Scientist: The target is an SRPBCC domain-containing protein from Rhodobacterales: MIEVSNKRMSRHFTVVVRREFPMSVEKIFSAWTNPEIRRSVLAHGRYKNGVKEVDVSEGGKERYEDRWKNRLYGTTTRRYILLRPARMIVAHSETSVEGDMFDQHFVRQELLLFKPKGEICEIVASTQCVSIEPTFVHAAEDSLKLVFDIFADKL

The starting design is a 66-residue minibinder: SRAPPEFREGLRKVREYLAKRGKTIKTIDPEEMEKALRDLGGEIPEETKNALFVFHIQFPDWLEKQ

In silico complex, binder last:
């Protein structure tokens, strides 16, 4: 294996976060794919300037931008590959961040499993990420937990 | 937080730099973050500076909690 010592070396990791919700898988899946709720979940973060596209359906796209005043610092796009009602969502996403001196690009394969547990739903969120930042794993894990907190607040 | 020690140390240095100037991670914009990272120079490894900038853009709430 040839080790790349340049600052552009890519890293691979997988993050898995689980969260239970006190509603059926059908209700939770419906809420997760509701455009208004999805848009609210996507509009997190201090510098988030706008959610541009939301379409939570097979072949659908999401796009959101991180702007400060008139300058674009980040763009995230997501394409929904597979939706199985009340069972799973598969998506592919990419994020680019660019300042004057610093930049990063990451690619993610995202899987959500909706599991019935009696009268409740457990969501298992799994993200396979390629990134040049070795500490992104911790932020990605906490970001998923935050997304679940925001989503829960919208139910 | 479970961020690596070098990331936490870099963040501490940024907070100290900002505090001397009456600022916090919460109050600065991305240009101010880049200036702080540039001024700190070799005190923070380049890959850690890049991570700090990216997290300030994408995960500012997470960054503040570290």
């Amino acid at each position: 294996m040839i080790e790349v010592s340049n600052k552009r070396m890519s890293r691979h990791f997988t993050v898995v976060v689980r969260r239970e919700f006190p509603m059926s898988v059908e209700k939770i899946f419906s809420a997760w794919t509701n455009p208004e709720i999805r848009r609210s979940v996507l509009a997190h973060g201090r510098y988030k300037n706008g959610v541009k596209e939301v379409d939570v359906s097979e072949g659908g796209k999401e796009r959101y931008e991180d702007r400060w005043k008139n300058r674009l610092y980040g763009t995230t796009t997501r394409r929904y590959i597979l939706l199985r009602p009340a069972r799973m969502i598969v998506a592919h996403s990419e994020t680019s961040v660019e300042g004057d001196m610093f930049d990063q690009h990451f690619v993610r394969q995202e899987l959500l499993l909706f599991k019935p547990k009696g009268e409740i739903c457990e969501i298992v969120a799994s993200t396979q990420c390629v990134s040049i930042e070795p500490t992104f794993v911790h932020a990605a894990e906490d970001s998923l937990k935050l997304v679940f907190d925001i989503f829960a607040d919208k139910l | 937080s479970r961020a690596p020690p070098e990331f936490r140390e870099g963040l501490r240095k940024v907070r100290e730099y900002l505090a001397k100037r009456g600022k916090t991670i919460k109050t600065i914009d991305p240009e101010e973050m880049e200036k702080a990272l540039r001024d700190l120079g070799g005190e923070i490894p380049e890959e850690t500076k890049n991570a700090l900038f990216v997290f300030h853009i994408q995960f500012p709430d997470w960054l503040e909690k570290q």

Where do they meet?

Colleague: The binder's helix 3 lies against target strand residues such as Y73 and V97. Helix 2 reaches the target's G99–F102 loop, while other segments meet its R46–Y47 loop and the helix running from P134 to L146. All structures and outcomes here are computed predictions about the interface, not measurements. Each mutant carries one binder swap and is compared with the parent, the best design so far.

Scientist: Tell me if Q58P compromises binding.

Colleague: Yes, severely, the prediction says. Q58 in helix 3 rests on target V97, which proline only grazes, and binder N50 loses a hydrogen bond to the target's D103 backbone. Proline lacks a backbone NH, so it probably distorts the helix.

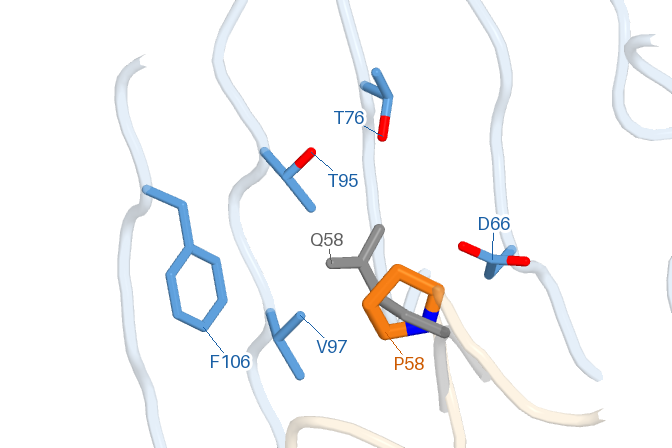
Close-up of Q58P near target D66, T95 and V97, with the old side chain gray, the new one orange and target residues blue. In every panel, a dashed line is a polar contact in that particular model; the text follows the consensus of the predictions, so the two can differ.

Scientist: Should I expect E34F to boost binding?

Colleague: No, expect a steep decline. From helix 2, E34 hydrogen-bonds to the target backbone at D100 and M101, despite D100's like charge. Phenylalanine cannot make those bonds, a plausible cause, though the mutant's placement is too uncertain to read.

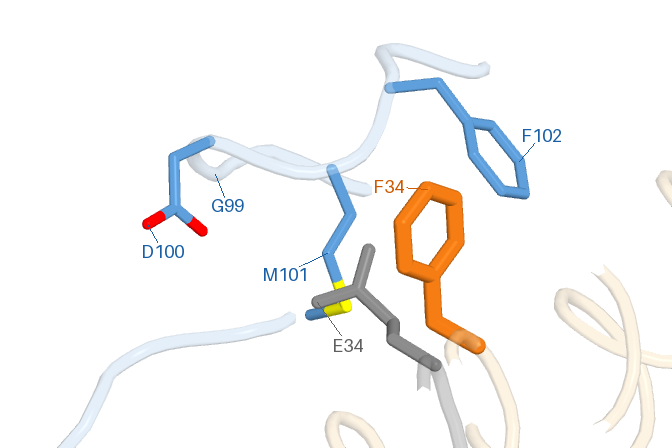
E34F beside target G99, D100, M101 and F102.

Scientist: Is binding worse or better with I57M?

Colleague: Far worse, as modelled. I57 in helix 3 nestles against target D66, Y73 and V97. The mutant has no reliable pose, but a long, flexible chain may fit less well than compact, branched isoleucine.

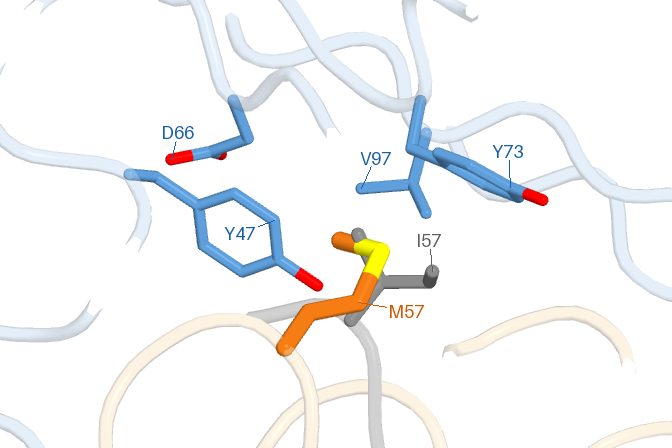
I57M among target Y47, D66, Y73 and V97.

Scientist: Can I order A51P without worrying about losing binding?

Colleague: No, binding likely drops sharply. Both residues touch target E133, so lost contact doesn't explain it. Proline presumably strains helix 3.

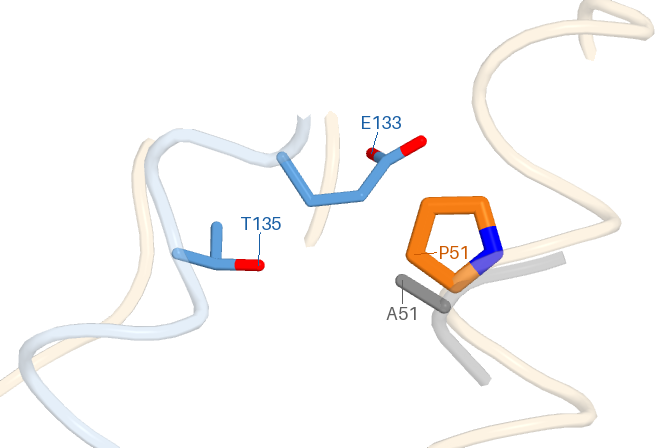
A51P near target E133 and T135.

Scientist: Is binding lower or higher after E47K?

Colleague: Higher in the prediction, so this becomes the parent. E47 in helix 3 only brushes target E133, and lysine makes no lasting contact. Removing a negative charge near E133 might help, but the contacts offer little explanation.

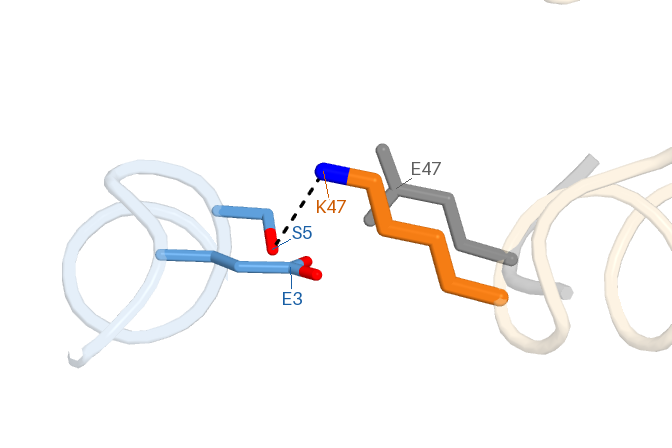
E47K with target E3 and S5.

Scientist: Classify F55S as affinity-enhancing, affinity-reducing or neutral.

Colleague: Affinity-enhancing, by prediction, and it carries forward. F55 in helix 3 lies on target T135, F136 and A139, whereas serine hardly reaches F136. However, binder V54 now meets target F136, and binder Q58 meets target T95. Removing the ring may let the helix settle differently.

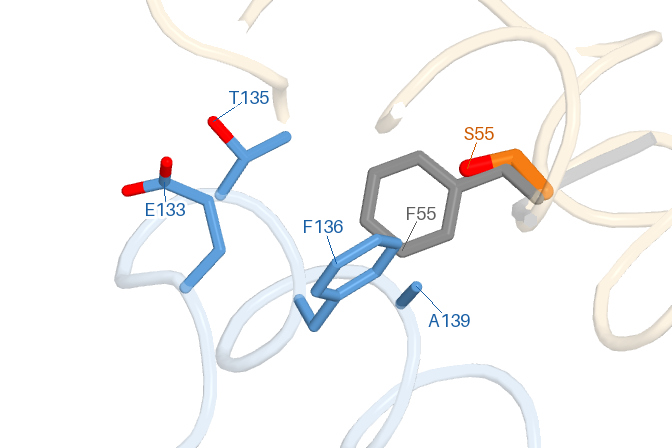
F55S near target E133, T135, F136 and A139.

Scientist: Tell me if A51I compromises binding.

Colleague: No, predicted binding is intact, and the parent stands. A51 now touches target F136, and isoleucine adds E133 and T135, while binder K26 loses its backbone bond to target R46. There seems to be room for bulk, but no reward.

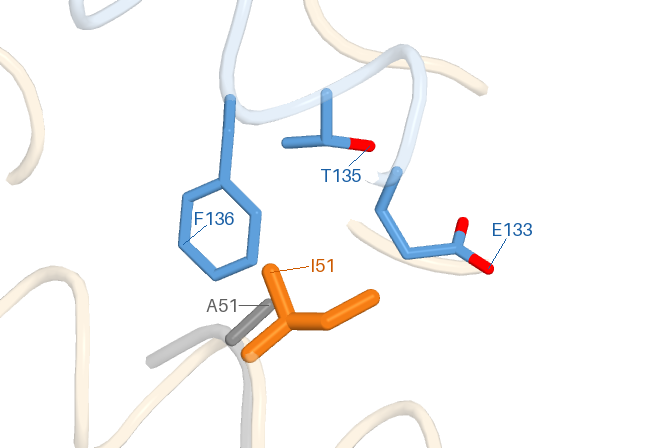
A51I beside target E133, T135 and F136.

Scientist: Should I expect V54I to boost binding?

Colleague: No, expect no real change, so valine stays. In helix 3 it contacts target V97, Q104, F106 and F136. Isoleucine keeps these and adds D103, while binder Q58 leaves target T95. Either branched hydrophobe appears to suit this largely nonpolar patch.

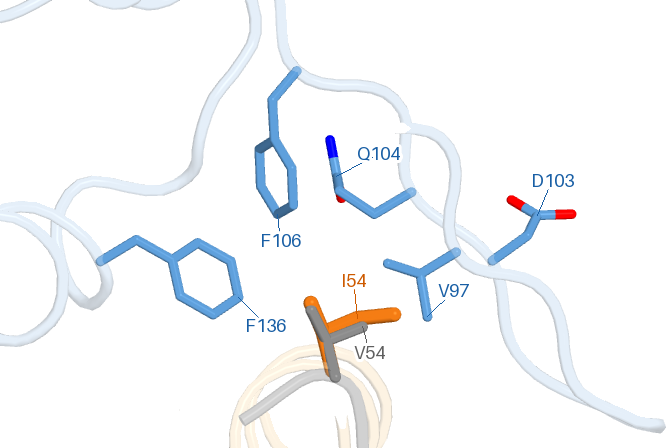
V54I among target V97, D103, Q104, F106 and F136.

Scientist: Is binding worse or better with P4S?

Colleague: Neither; it is predicted to be unchanged. P4, in the N-terminal loop, leans on target T135 and H138. Serine just skims T135, suggesting that this packing contributes little.

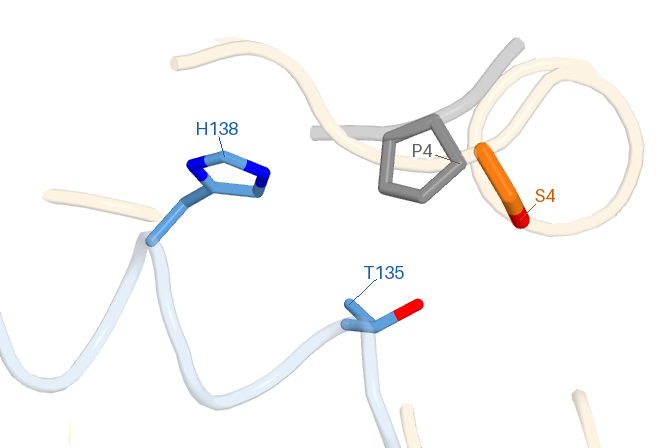
P4S near target T135 and H138.

Scientist: Can I order P4E without risking binding?

Colleague: Yes, predicted binding holds steady. Glutamate trades proline's packing for contact with target P134 and a hydrogen bond to H138, while binder K26 loses its bond to target R46. The position looks permissive, and the parent keeps proline.

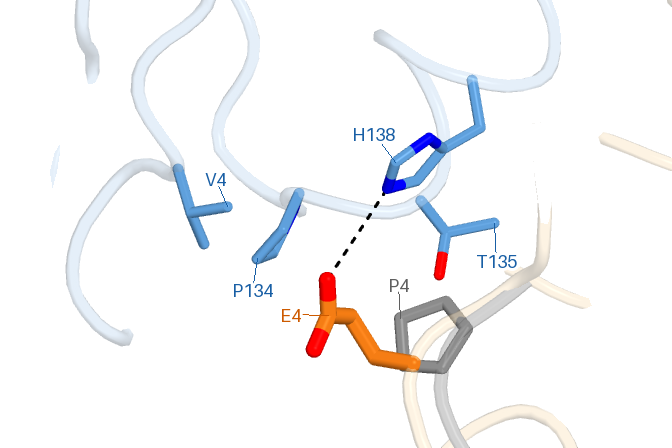
P4E near target P134, T135 and H138.

Scientist: Is binding lower or higher after F59N?

Colleague: Much lower, as computed. F59, in the loop after helix 3, covers target F136, A139 and S143. Asparagine gives these up and scarcely reaches L146, and binder Q58 loses a hydrogen bond to target D66. A small polar group probably cannot replace the ring's nonpolar surface.

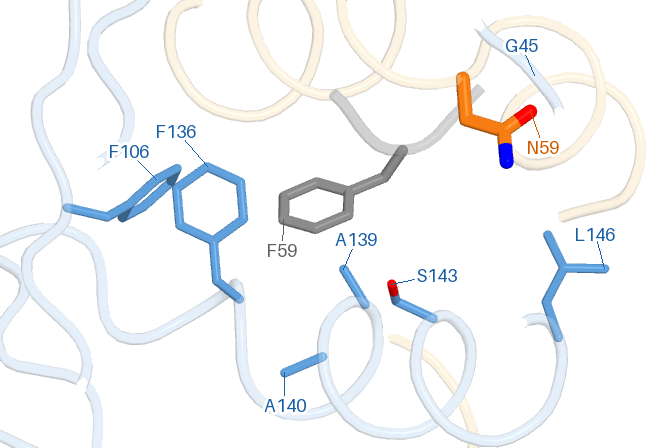
F59N near target F136, A139, S143 and L146.

Scientist: How would you classify I57L?

Colleague: Strongly affinity-reducing in the model. Leucine keeps isoleucine's contacts with target Y73 and V97, adding D66 and a backbone bond to R46, though binder R2 loses its bond to target H138. Those contacts hardly explain so large a drop. Taken with methionine, it suggests that exact shape matters.

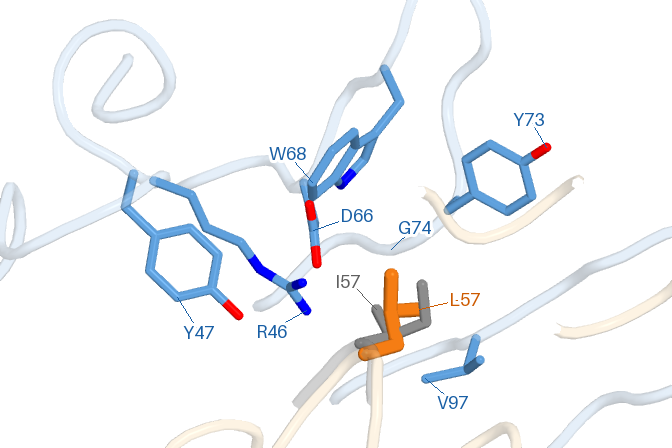
I57L among target R46, D66, Y73 and V97.

Scientist: Tell me if going back with K47E compromises binding.

Colleague: No, predicted binding is about the same. Lysine here grazes target E133, and glutamate has no stable partner. K47 stays, but this neutral reversal weakens the charge explanation for its earlier gain.

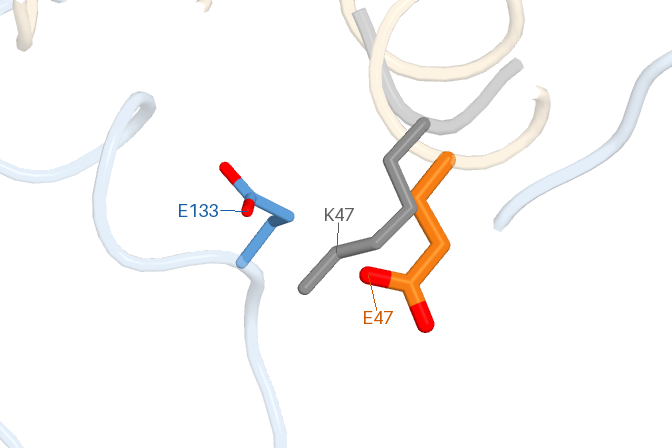
K47E near target E133.

Scientist: Should I expect D29Y to boost binding?

Colleague: No, expect a decline. D29, just before helix 2, sits against target W68. Tyrosine keeps that contact and adds K69, so the reason is unclear. Aspartate may be better at capping the helix that follows.

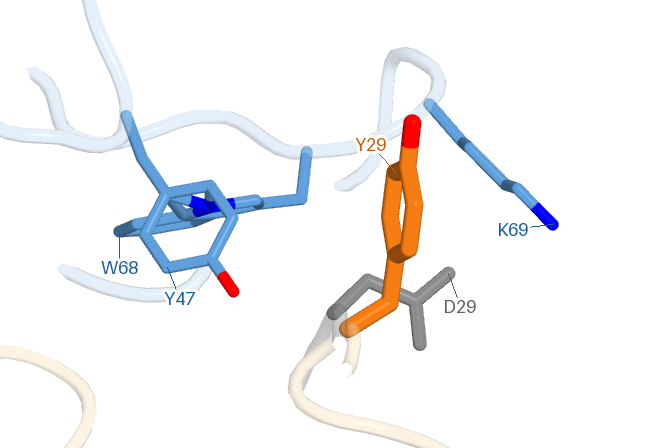
D29Y near target Y47, W68 and K69.

Scientist: Is binding worse or better with I57W?

Colleague: Far worse in the prediction, with no dependable pose. Tryptophan is probably too large for isoleucine's niche against target Y73 and V97, again pointing to shape over hydrophobicity alone.

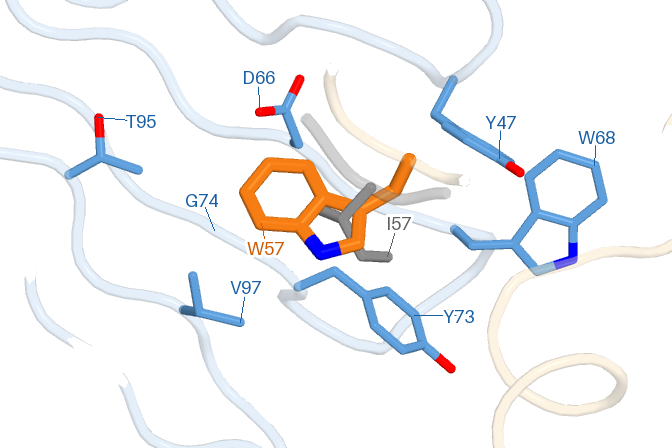
I57W among target Y47, D66, W68, Y73 and V97.

Scientist: Can I order K26E without losing binding?

Colleague: Yes, binding is expected to hold, and the parent is unchanged. Loop residue K26 bonds to target R46 through its backbone. Glutamate makes no persistent contact, even with that positive charge nearby, so the bond seems dispensable.

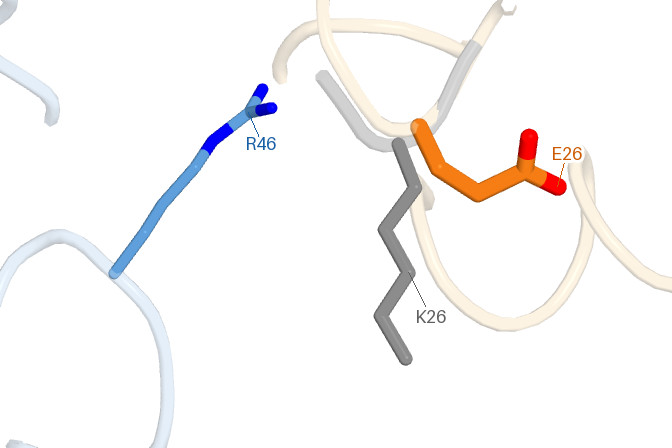
K26E near target R46.

Scientist: Is binding lower or higher after W62F?

Colleague: Higher, as predicted, making this the parent. W62 in helix 4 rests on target H138, A139 and D142. Phenylalanine keeps them all and adds T135, so the smaller ring may sit more snugly along that target helix.

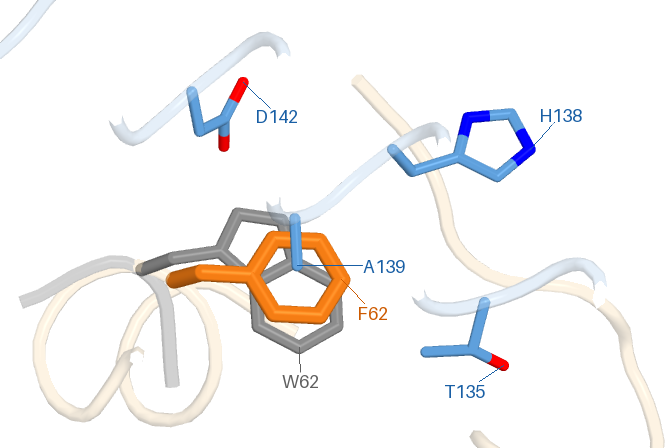
W62F against target T135, H138, A139 and D142.

Scientist: How would you classify D61G?

Colleague: Strongly affinity-reducing, by prediction. D61 in helix 4 touches target L146, and glycine loses that contact. Binder P60 also leaves target R46, and binder F62 leaves target T135, suggesting that glycine's flexibility loosens the helix.

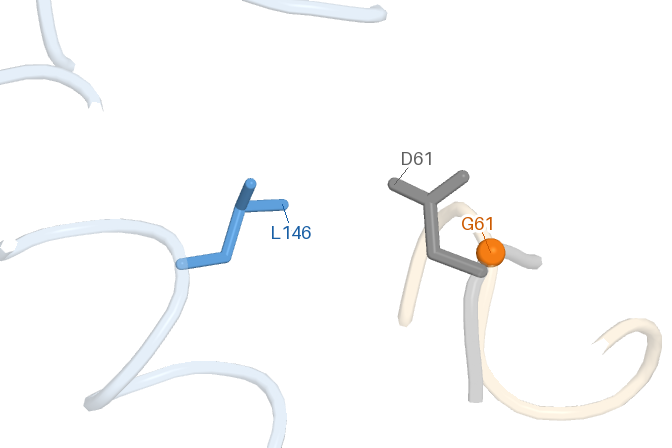
D61G near target L146.

Scientist: Tell me if H56F compromises binding.

Colleague: Yes, predicted binding is compromised. H56 in helix 3 packs against target Y47 and hydrogen-bonds to it. Phenylalanine has only a backbone bond to target R46, and binder I25, I28 and P30 lose contacts with that target loop. The polar ring probably helps organize this corner.

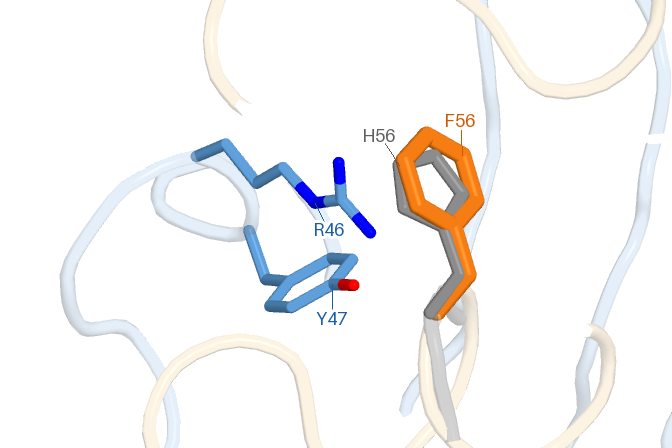
H56F beside target R46 and Y47.

Scientist: Which design comes out best, and what does this target want?

Colleague: E47K/F55S/W62F, predicted to bind far better than the start, with a confidently modelled interface: SRAPPEFREGLRKVREYLAKRGKTIKTIDPEEMEKALRDLGGEIPEKTKNALFVSHIQFPDFLEKQ

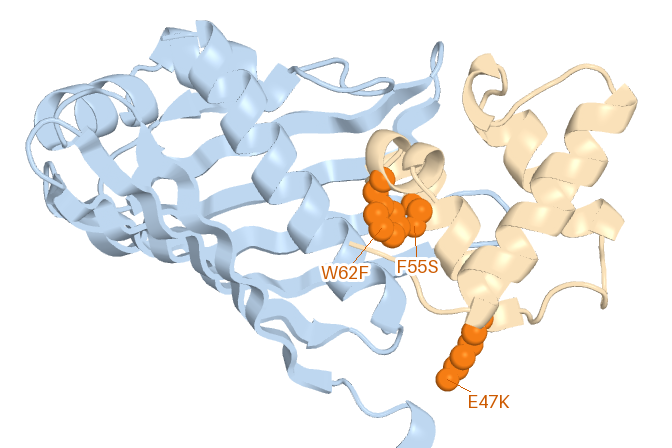
The final complex, with the target pale blue, the binder pale orange and the changed side chains as orange spheres.

Colleague: The predictions favor isoleucine specifically at binder position 57, against target Y73 and V97, and a branched hydrophobe at 54. Along the target's P134–L146 helix, they favor phenylalanine at binder 59 and 62, but small serine at 55. The preferred polar residues are binder E34 for the target's D100–M101 backbone, H56 for target Y47, and D29 beside target W68. Binder positions 4, 26 and 47 look flexible in what they accept, and 51 has room for isoleucine.

They argue against proline at 51 or 58, glycine at 61, asparagine at 59, bulky aromatics at 29, 34 or 56, and methionine, leucine or tryptophan at 57. Extra contacts alone do not reliably improve predicted binding.